# Fitting a minibinder to the loops of a YceI family protein

Greasy side chains on an exposed loop pose an awkward chemical problem: a binder must bury them without stranding the polar backbone beside them. The site considered here, on a YceI family protein from Bacteroidota, combined such loops with a short helical stretch.

Target sequence: MKSKSGWLTTLLLIAATSLVLAQQNVGGGQAKKWIISKNSSLSVNGTTNVNKFSCAVPNYDQVDTLTLSKSKTDNGIILSGSVTLSINAFDCHNSGMTSQLRKTLNEKQFPVLRIKFLSLNKMPVLNAKAEAITGLVEIKIAGVSKRFEVNYQITQTDQKNIRLLGSRYVNFSDFNLVPPSKLGGMIKARDQLSVDFQLNMTVMN

Starting 82-residue minibinder: NHIFKGVFEELDALSEFHKDNEELRQVIKEFKEFLEVFEAELNAAGSGEEKEKVYEKYEEKKLEYLKQMPDYVPYTPEDLAQ

Predicted complex (target, then binder):
């Protein structure tokens, strides 16, 4: 009798502990999940002393989701998920410049660029009017990871479709990279780059 | 001195890559001729101050040619290799 009660009490405590941990893992409230559509894109844009350049991945060829939730511990807004892009998927509109991008990003050793989403500064309202919001990401290029605050424009264009535009200036030197140059340095890329992406997403639930 | 040797090699590679584009090949030829004059004046300058004036003299013309180069980040010989 007493040993059965002790075991049942112990089992209930273990079950209660497991339920508490499960609740902490879900995050606050109802999580929203968005599937990244194939027509999503990312570009890296920069300047030289004489012109501008743009290299882009025009489509997203993986199946990934972003999850939006609210933290129970501090009421912070969690945006989580990752975007991974092969460096060889970038197109700079020219085979020579595309080859130069791959060398500059050290593709042979580090074949992917990764953006890991971490948070938003507020819960988005999600309506047809574009909303400016910021959030934290971790960008990994050429084996170097750094956190950046990204400026977003977020729109829900209809009941199923969400568009997230993200933009952030970074530097080649943030990732221990040297800006490319040509013609003996007569044409030299500036250190500053713009990373711009468009995530077209569908609501899962 | 061969101040622009690497630049001439890159321009030669660019001209060969675009061998079917006569207008561009002519622009590259003119740019090389300009660089020969520019290099000769740099080599004739006796001081750093004199060299600086030569750079200033040719800056605008240099930029005019650079803006006419295709793909604003031109190929290297390595980019054209087999």
């Amino acid at each position: 009798m007493k040993s059965k009660s002790g075991w049942l009490t112990t089992l209930l405590l273990i079950a209660a502990t497991s339920l508490v941990l499960a609740q902490q893992n879900v995050g606050g409230g109802q999580a929203k999940k968005w599937i990244i559509s194939k027509n999503s894109s990312l570009s890296v844009n920069g300047t030289t002393n004489v012109n501008k350049f743009s290299c882009a991945v025009p489509n997203y060829d993986q199946v990934d989701t972003l999850t939006l939730s609210k933290s129970k511990t501090d009421n912070g807004i969690i945006l989580s998920g990752s975007v991974t892009l092969s460096i060889n998927a970038f197109d700079c509109h020219n085979s020579g410049m595309t080859s130069q991008l791959r060398k500059t990003l050290n593709e042979k050793q580090f074949p992917v660029l990764r953006i890991k989403f971490l948070s938003l500064n507020k819960m988005p309202v999600l309506n047809a009017k574009a909303e400016a919001i910021t959030g934290l990401v971790e960008i990994k290029i050429a084996g170097v990871s750094k956190r950046f605050e990204v400026n977003y424009q977020i729109t829900q264009t209809d009941q199923k479709n969400i568009r997230l535009l993200g933009s952030r200036y970074v530097n080649f030197s943030d990732f221990n990279l040297v800006p490319p140059s040509k013609l003996g340095g007569m044409i030299k890329a500036r250190d500053q780059l713009s990373v711009d992406f468009q995530l077209n997403m569908t609501v899962m639930n | 001195n061969h101040i622009f040797k690497g630049v001439f090699e890159e321009l030669d590679a660019l001209s060969e890559f675009h061998k079917d584009n006569e207008e561009l090949r002519q622009v590259i030829k003119e740019f090389k001729e300009f660089l020969e004059v520019f290099e000769a004046e740099l080599n004739a300058a006796g001081s750093g101050e004199e060299k600086e004036k030569v750079y200033e003299k040719y800056e605008e013309k240099k930029l005019e040619y650079l803006k006419q180069m295709p793909d604003y980040v031109p190929y290297t010989p390595e980019d054209l290799a087999q």

All structures and binding outcomes here were computed predictions, and none was measured. A script chose the changes, making each mutant from the best design so far, the incumbent. Changes were carried forward only when a mutant replaced it.

## 1. p.Leu63Glu

Leu63, in binder helix 3, grazed the target's Val50. Computed binding went down, and the mutant could not be placed reliably on the target. A charge may be unwelcome beside that nonpolar valine.

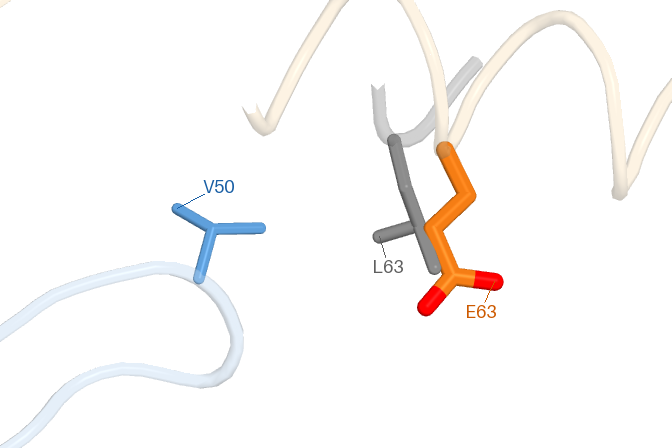
The p.Leu63Glu change beside target Val50, with the old side chain gray, the new one orange and the target blue. Each close-up shows one of several predicted models, with close polar atoms joined by dashes; the text goes by what most predictions agree on, which may be fewer bonds.

## 2. p.Glu10Ala and p.Asp71Thr

Glu10, in binder helix 1, lay against target Leu183 and hydrogen-bonded to its backbone, while Asp71 in helix 3 brushed target Asn94 and Met97. The mutant was expected to be a much weaker binder, and its position was uncertain. Alanine cannot make that hydrogen bond, but either change could have been responsible.

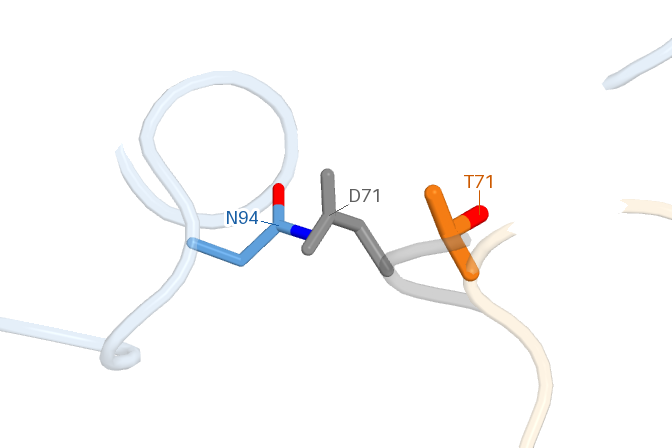
The p.Asp71Thr change beside target Asn94.

## 3. p.Val7Leu

Val7, in binder helix 1, nestled against target Leu183 and Met186. Computed binding fell sharply, and no dependable model of the complex emerged. Leucine is also hydrophobic but reaches farther, so space may have been tight.

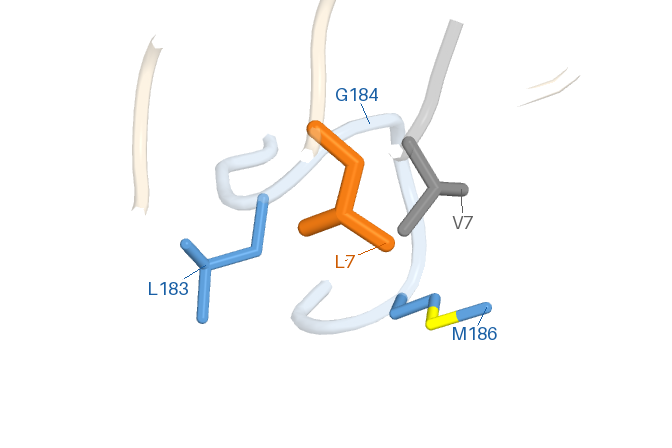
The p.Val7Leu change with target Leu183, Gly184 and Met186.

## 4. p.Pro70Ala

Pro70, in binder helix 3, had no consistent target partner. Computed binding rose greatly, and this mutant became the incumbent.

Ala70 settled against target Asn51. Nearby, binder Asp71 gained hydrogen bonds to Asn51 and, through its own backbone, to target Asn94, while binder Phe31 met target Met186. Proline lacks the backbone hydrogen a regular helix needs, so alanine probably let this stretch sit better against the asparagines.

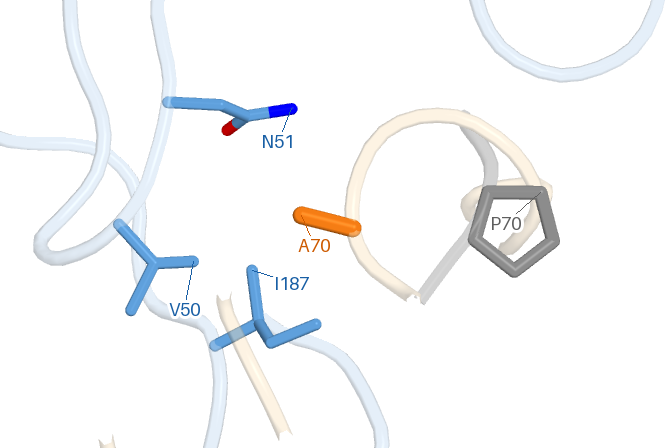
The p.Pro70Ala change with target Val50, Asn51 and Ile187, the old binder superimposed on the new pose.

## 5. p.Lys67Leu and p.Tyr75Leu

Binder Lys67, in helix 3, rested on target Val50. Tyr75, in the following loop, touched target Gln100 and made a backbone hydrogen bond to Lys182. A weaker binder was predicted. Leu67 still met Val50, but Leu75 only skimmed target Gly96. That casts suspicion on position 75, although neither change was tested alone.

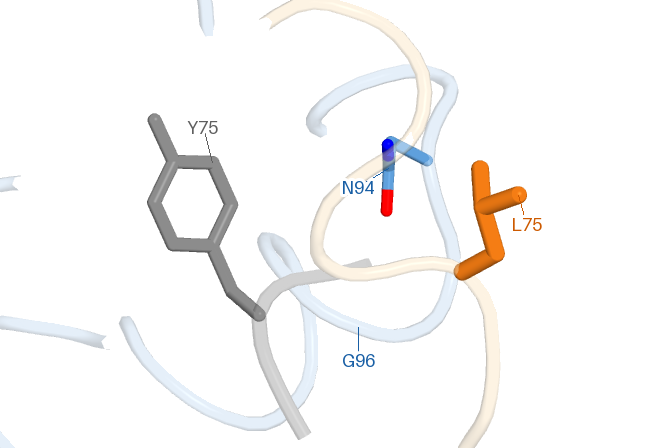
The p.Tyr75Leu change with target Asn94 and Gly96, the old binder superimposed on the new pose.

## 6. p.Asp79Ser

In this incumbent, Asp79 of helix 4 lightly touched target Ser95, Gly96 and Ser99. Computed binding held roughly steady. Serine kept only a faint contact with Ser99, suggesting that those touches contributed little.

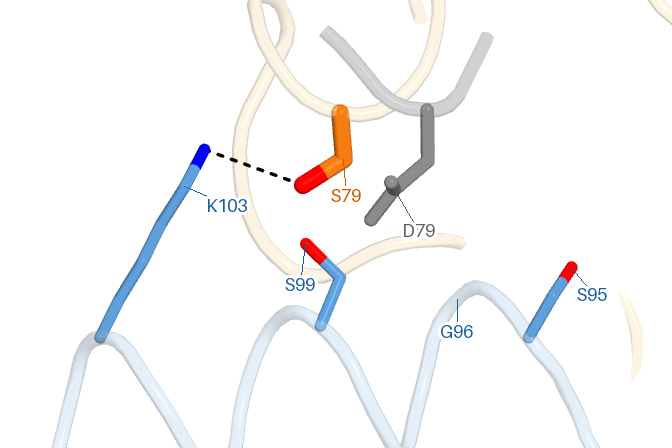
The p.Asp79Ser change with target Ser95, Gly96, Ser99 and Lys103.

## 7. p.Leu66Ile

Leu66, in binder helix 3, sat among target Val50, Met186 and Ile187. The mutant was expected to be a weaker binder. Isoleucine kept the same partners, so the contacts did not explain the loss. Its branch near the backbone may have suited the helix less well.

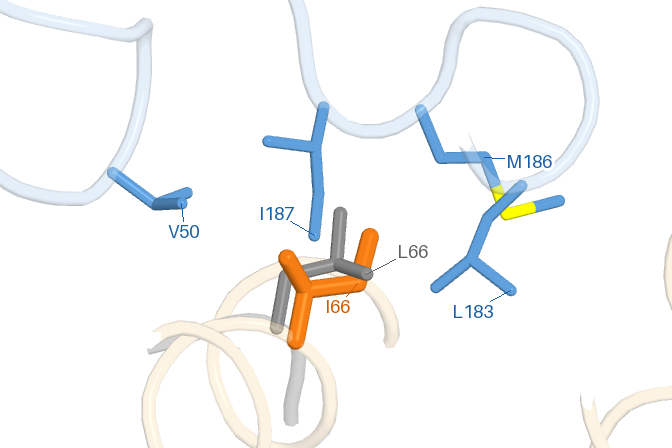
The p.Leu66Ile change with target Val50, Leu183, Met186 and Ile187.

## 8. p.Glu22Pro and p.Phe38Met

Neither Glu22 nor Phe38, both in binder helix 2, consistently reached the target. Predicted binding was essentially unchanged. The replacements also stayed clear of the interface, which probably explains the indifference.

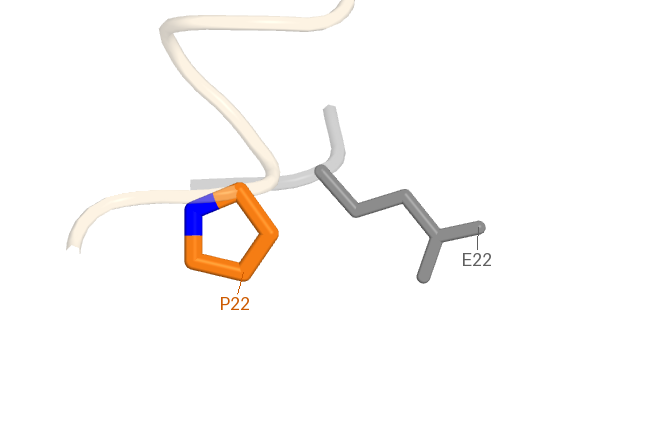
The p.Glu22Pro change, with no target residue near enough to draw.

## 9. p.Pro74Trp and p.Tyr75Asp

In the binder loop after helix 3, Pro74 lay on target Gly96, while Tyr75 engaged Gln100 and Lys182. Computed binding went up substantially, and both changes joined Ala70 in a new incumbent.

Trp74 spanned the target's helical Gly96, Met97 and Gln100 and its loop residues Pro180, Ser181, Lys182 and Ile187. Asp75 merely brushed Gly96. Binder Glu10 added a hydrogen bond to the target's Gly184 backbone, while binder Phe31 and Leu66 let go of Met186 and Val50, respectively. The broad indole ring plausibly drove the gain by filling the space between helix and loop, though its effect was not isolated.

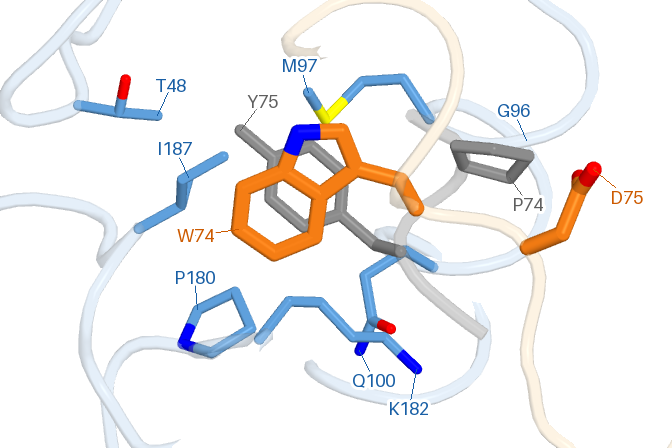
The p.Pro74Trp and p.Tyr75Asp changes amid target residues including Gly96, Met97, Gln100, Pro180 and Lys182.

## 10. p.Leu63Tyr

Binder Leu63 now skirted target Asn49 and Val50. The mutant was expected to bind about equally well. Tyrosine leaned more fully on Val50, so this edge position apparently had room for a ring without rewarding it.

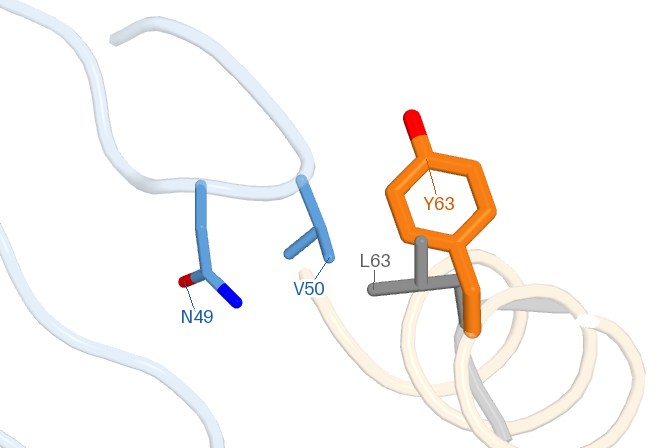
The p.Leu63Tyr change with target Asn49 and Val50.

## 11. p.Glu10Asn and p.Asp71Val

Binder Glu10 hydrogen-bonded to the backbone of target Leu183 and Gly184, and Asp71 to target Asn51 and Asn94. Computed binding went down. Those bonds gave way to glancing contacts, and binder Val7 and Trp74 lost their packing against Leu183 and Gly96, respectively. Asparagine may have been too short, and valine's side chain cannot hydrogen-bond; either could have mattered.

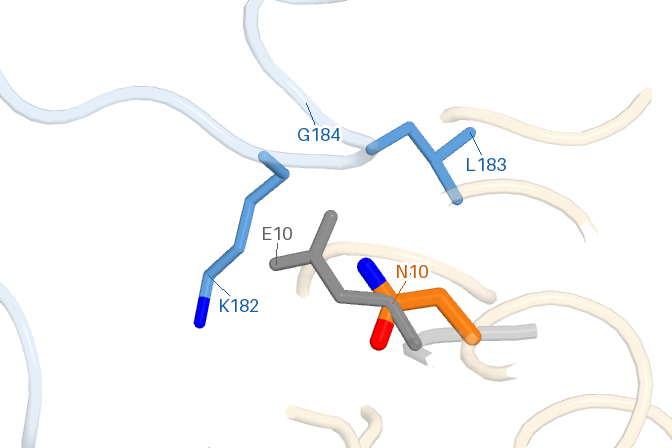
The p.Glu10Asn change with target Lys182, Leu183 and Gly184.

## 12. p.Asp71His

Binder Asp71 bridged target Asn51 and Asn94. With histidine there, computed binding hardly moved. His71 lost the Asn51 bond but kept the backbone bond to Asn94, adding packing and another hydrogen bond there. The trade seemed an even one.

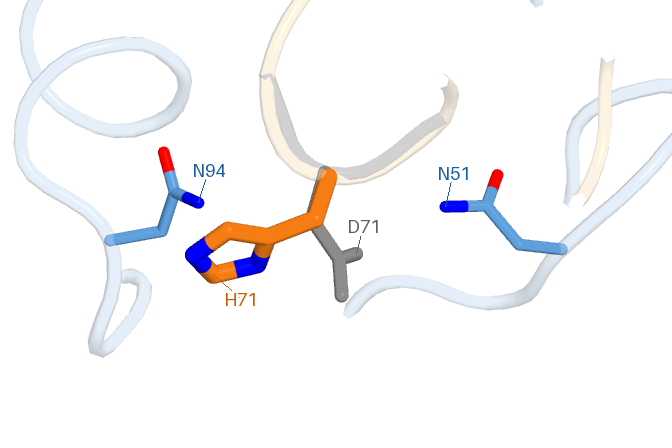
The p.Asp71His change with target Asn51 and Asn94.

## 13. p.Leu11Val and p.Glu78Asp

Leu11, in binder helix 1, pressed against target Leu183, and Glu78 in helix 4 formed a salt bridge with target Lys103. Predicted binding stayed level. Both shorter side chains made only marginal contact, and binder Glu10 lost its bond to Gly184, so these interactions appeared dispensable.

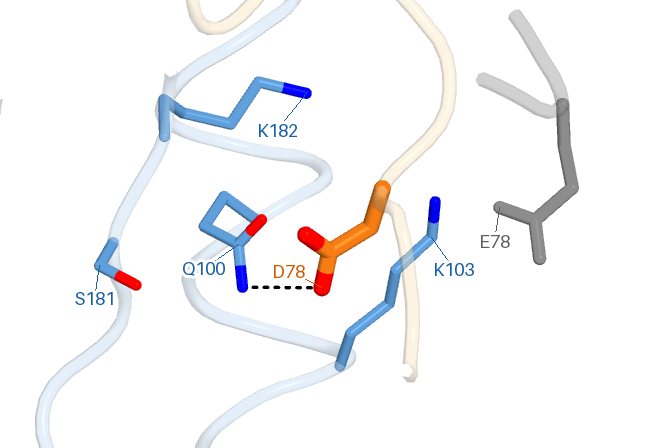
The p.Glu78Asp change with target Gln100, Lys103, Ser181 and Lys182, the old binder superimposed on the new pose.

## 14. p.Val7Phe

Binder Val7 still sat against target Leu183 and Met186. This mutant was expected to be a far weaker binder. The ring kept both partners and added Gly184, so lost contacts were not the explanation. As with leucine, extra bulk may have crowded the target loop.

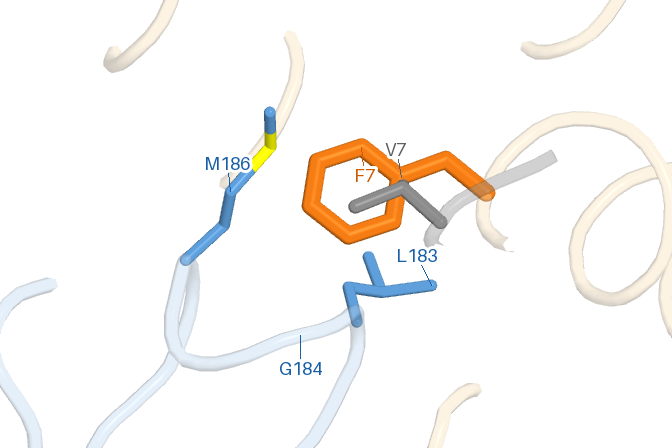
The p.Val7Phe change with target Leu183, Gly184 and Met186.

## 15. p.Glu22Pro

Binder Glu22, away from the interface, was now changed alone. Computed binding remained about the same. Proline made no lasting target contact either, and this spot in helix 2 seemed to tolerate its rigidity.

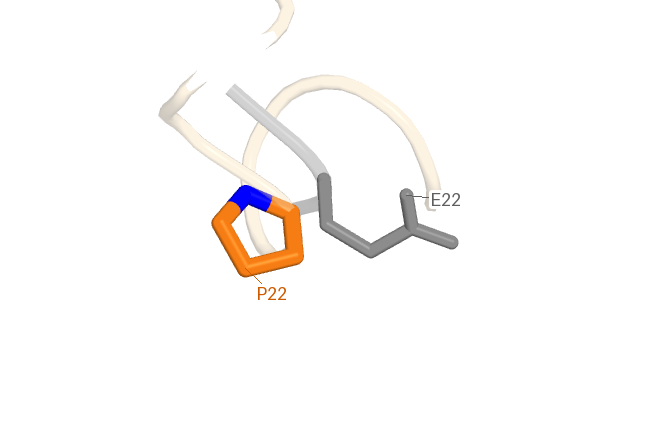
The p.Glu22Pro change, with no target residue within drawing range.

## 16. p.Phe4Ile

Phe4, in the binder's opening loop, lay against target Met186. The prediction was for comparable binding. Ile4 did not hold that contact, and binder Glu10 lost its Gly184 bond, but binder Phe31 reached Met186, perhaps compensating.

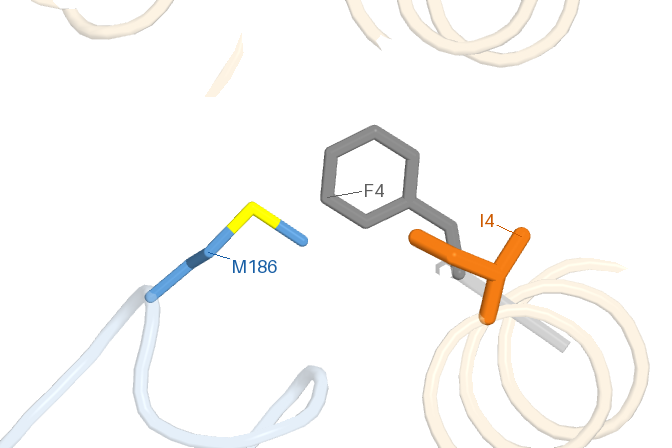
The p.Phe4Ile change beside target Met186.

## 17. p.Trp74Pro and p.Asp75Phe

Binder Trp74 spanned the target's helix and loop, while Asp75 grazed Gly96. Computed binding dropped steeply. The binder shifted and Glu10 lost its Gly184 bond, leaving Pro74 on target Gly96 alone and Phe75 on Lys182. Although both positions changed, a ring at 75 apparently could not substitute for one at 74.

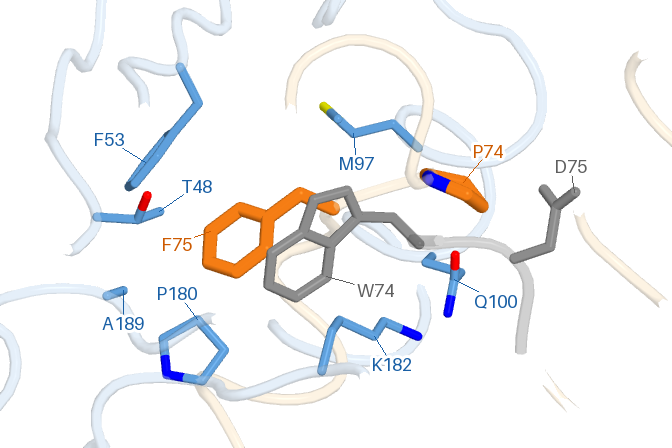
The p.Trp74Pro and p.Asp75Phe changes amid target residues including Met97, Gln100, Pro180 and Lys182.

## 18. p.Leu63Pro and p.Val73Met

In binder helix 3, Leu63 brushed target Asn49 and Val50, and Val73 rested on Lys182 and Ile187. A much weaker binder was predicted. Pro63 lost touch with the target, while Met73 added Leu183. Binder Phe31 and Leu35 reached Met186 and Leu66 regained Val50, but Glu10 lost its Gly184 bond. Proline may have distorted the helix, though crowding by methionine could not be excluded.

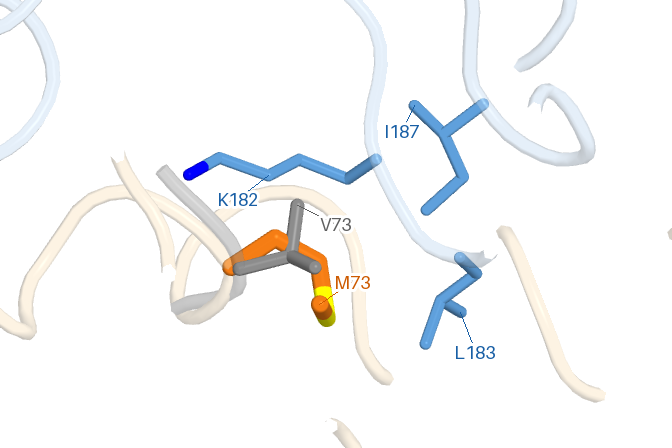
The p.Val73Met change with target Lys182, Leu183 and Ile187.

## What this target wants

The best design was mutant 9, carrying p.Pro70Ala, p.Pro74Trp and p.Tyr75Asp. Its interface was modelled with confidence, and it was expected to be a far stronger binder than the starting design.

Final sequence: NHIFKGVFEELDALSEFHKDNEELRQVIKEFKEFLEVFEAELNAAGSGEEKEKVYEKYEEKKLEYLKQMADYVWDTPEDLAQ

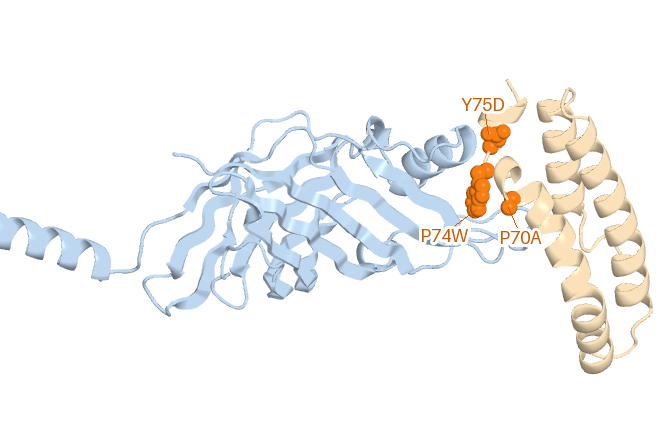
The whole final complex, with the target pale blue, the binder pale orange and side chains that differ from the start as orange spheres.

The predictions favored a binder that surrounds the target's loop from Pro180 to Ile187. On the binder, that meant compact valine at 7, leucine at 66, and tryptophan at 74 (introduced with Asp75) reaching across to the target helix. Alanine at 70 fitted beside target Asn51. Paired changes also pointed to glutamate at 10 for the loop backbone and a hydrogen-bonding side chain at 71, where aspartate and histidine both served. Binder positions 4, 11, 22, 38, 78 and 79 tolerated the replacements tried.

The predictions argued against larger side chains at 7, isoleucine at 66, glutamate at 63, and proline at 70 and probably at 63 and 74. Extra contact alone was not enough: they favored bulk where the target left room for it.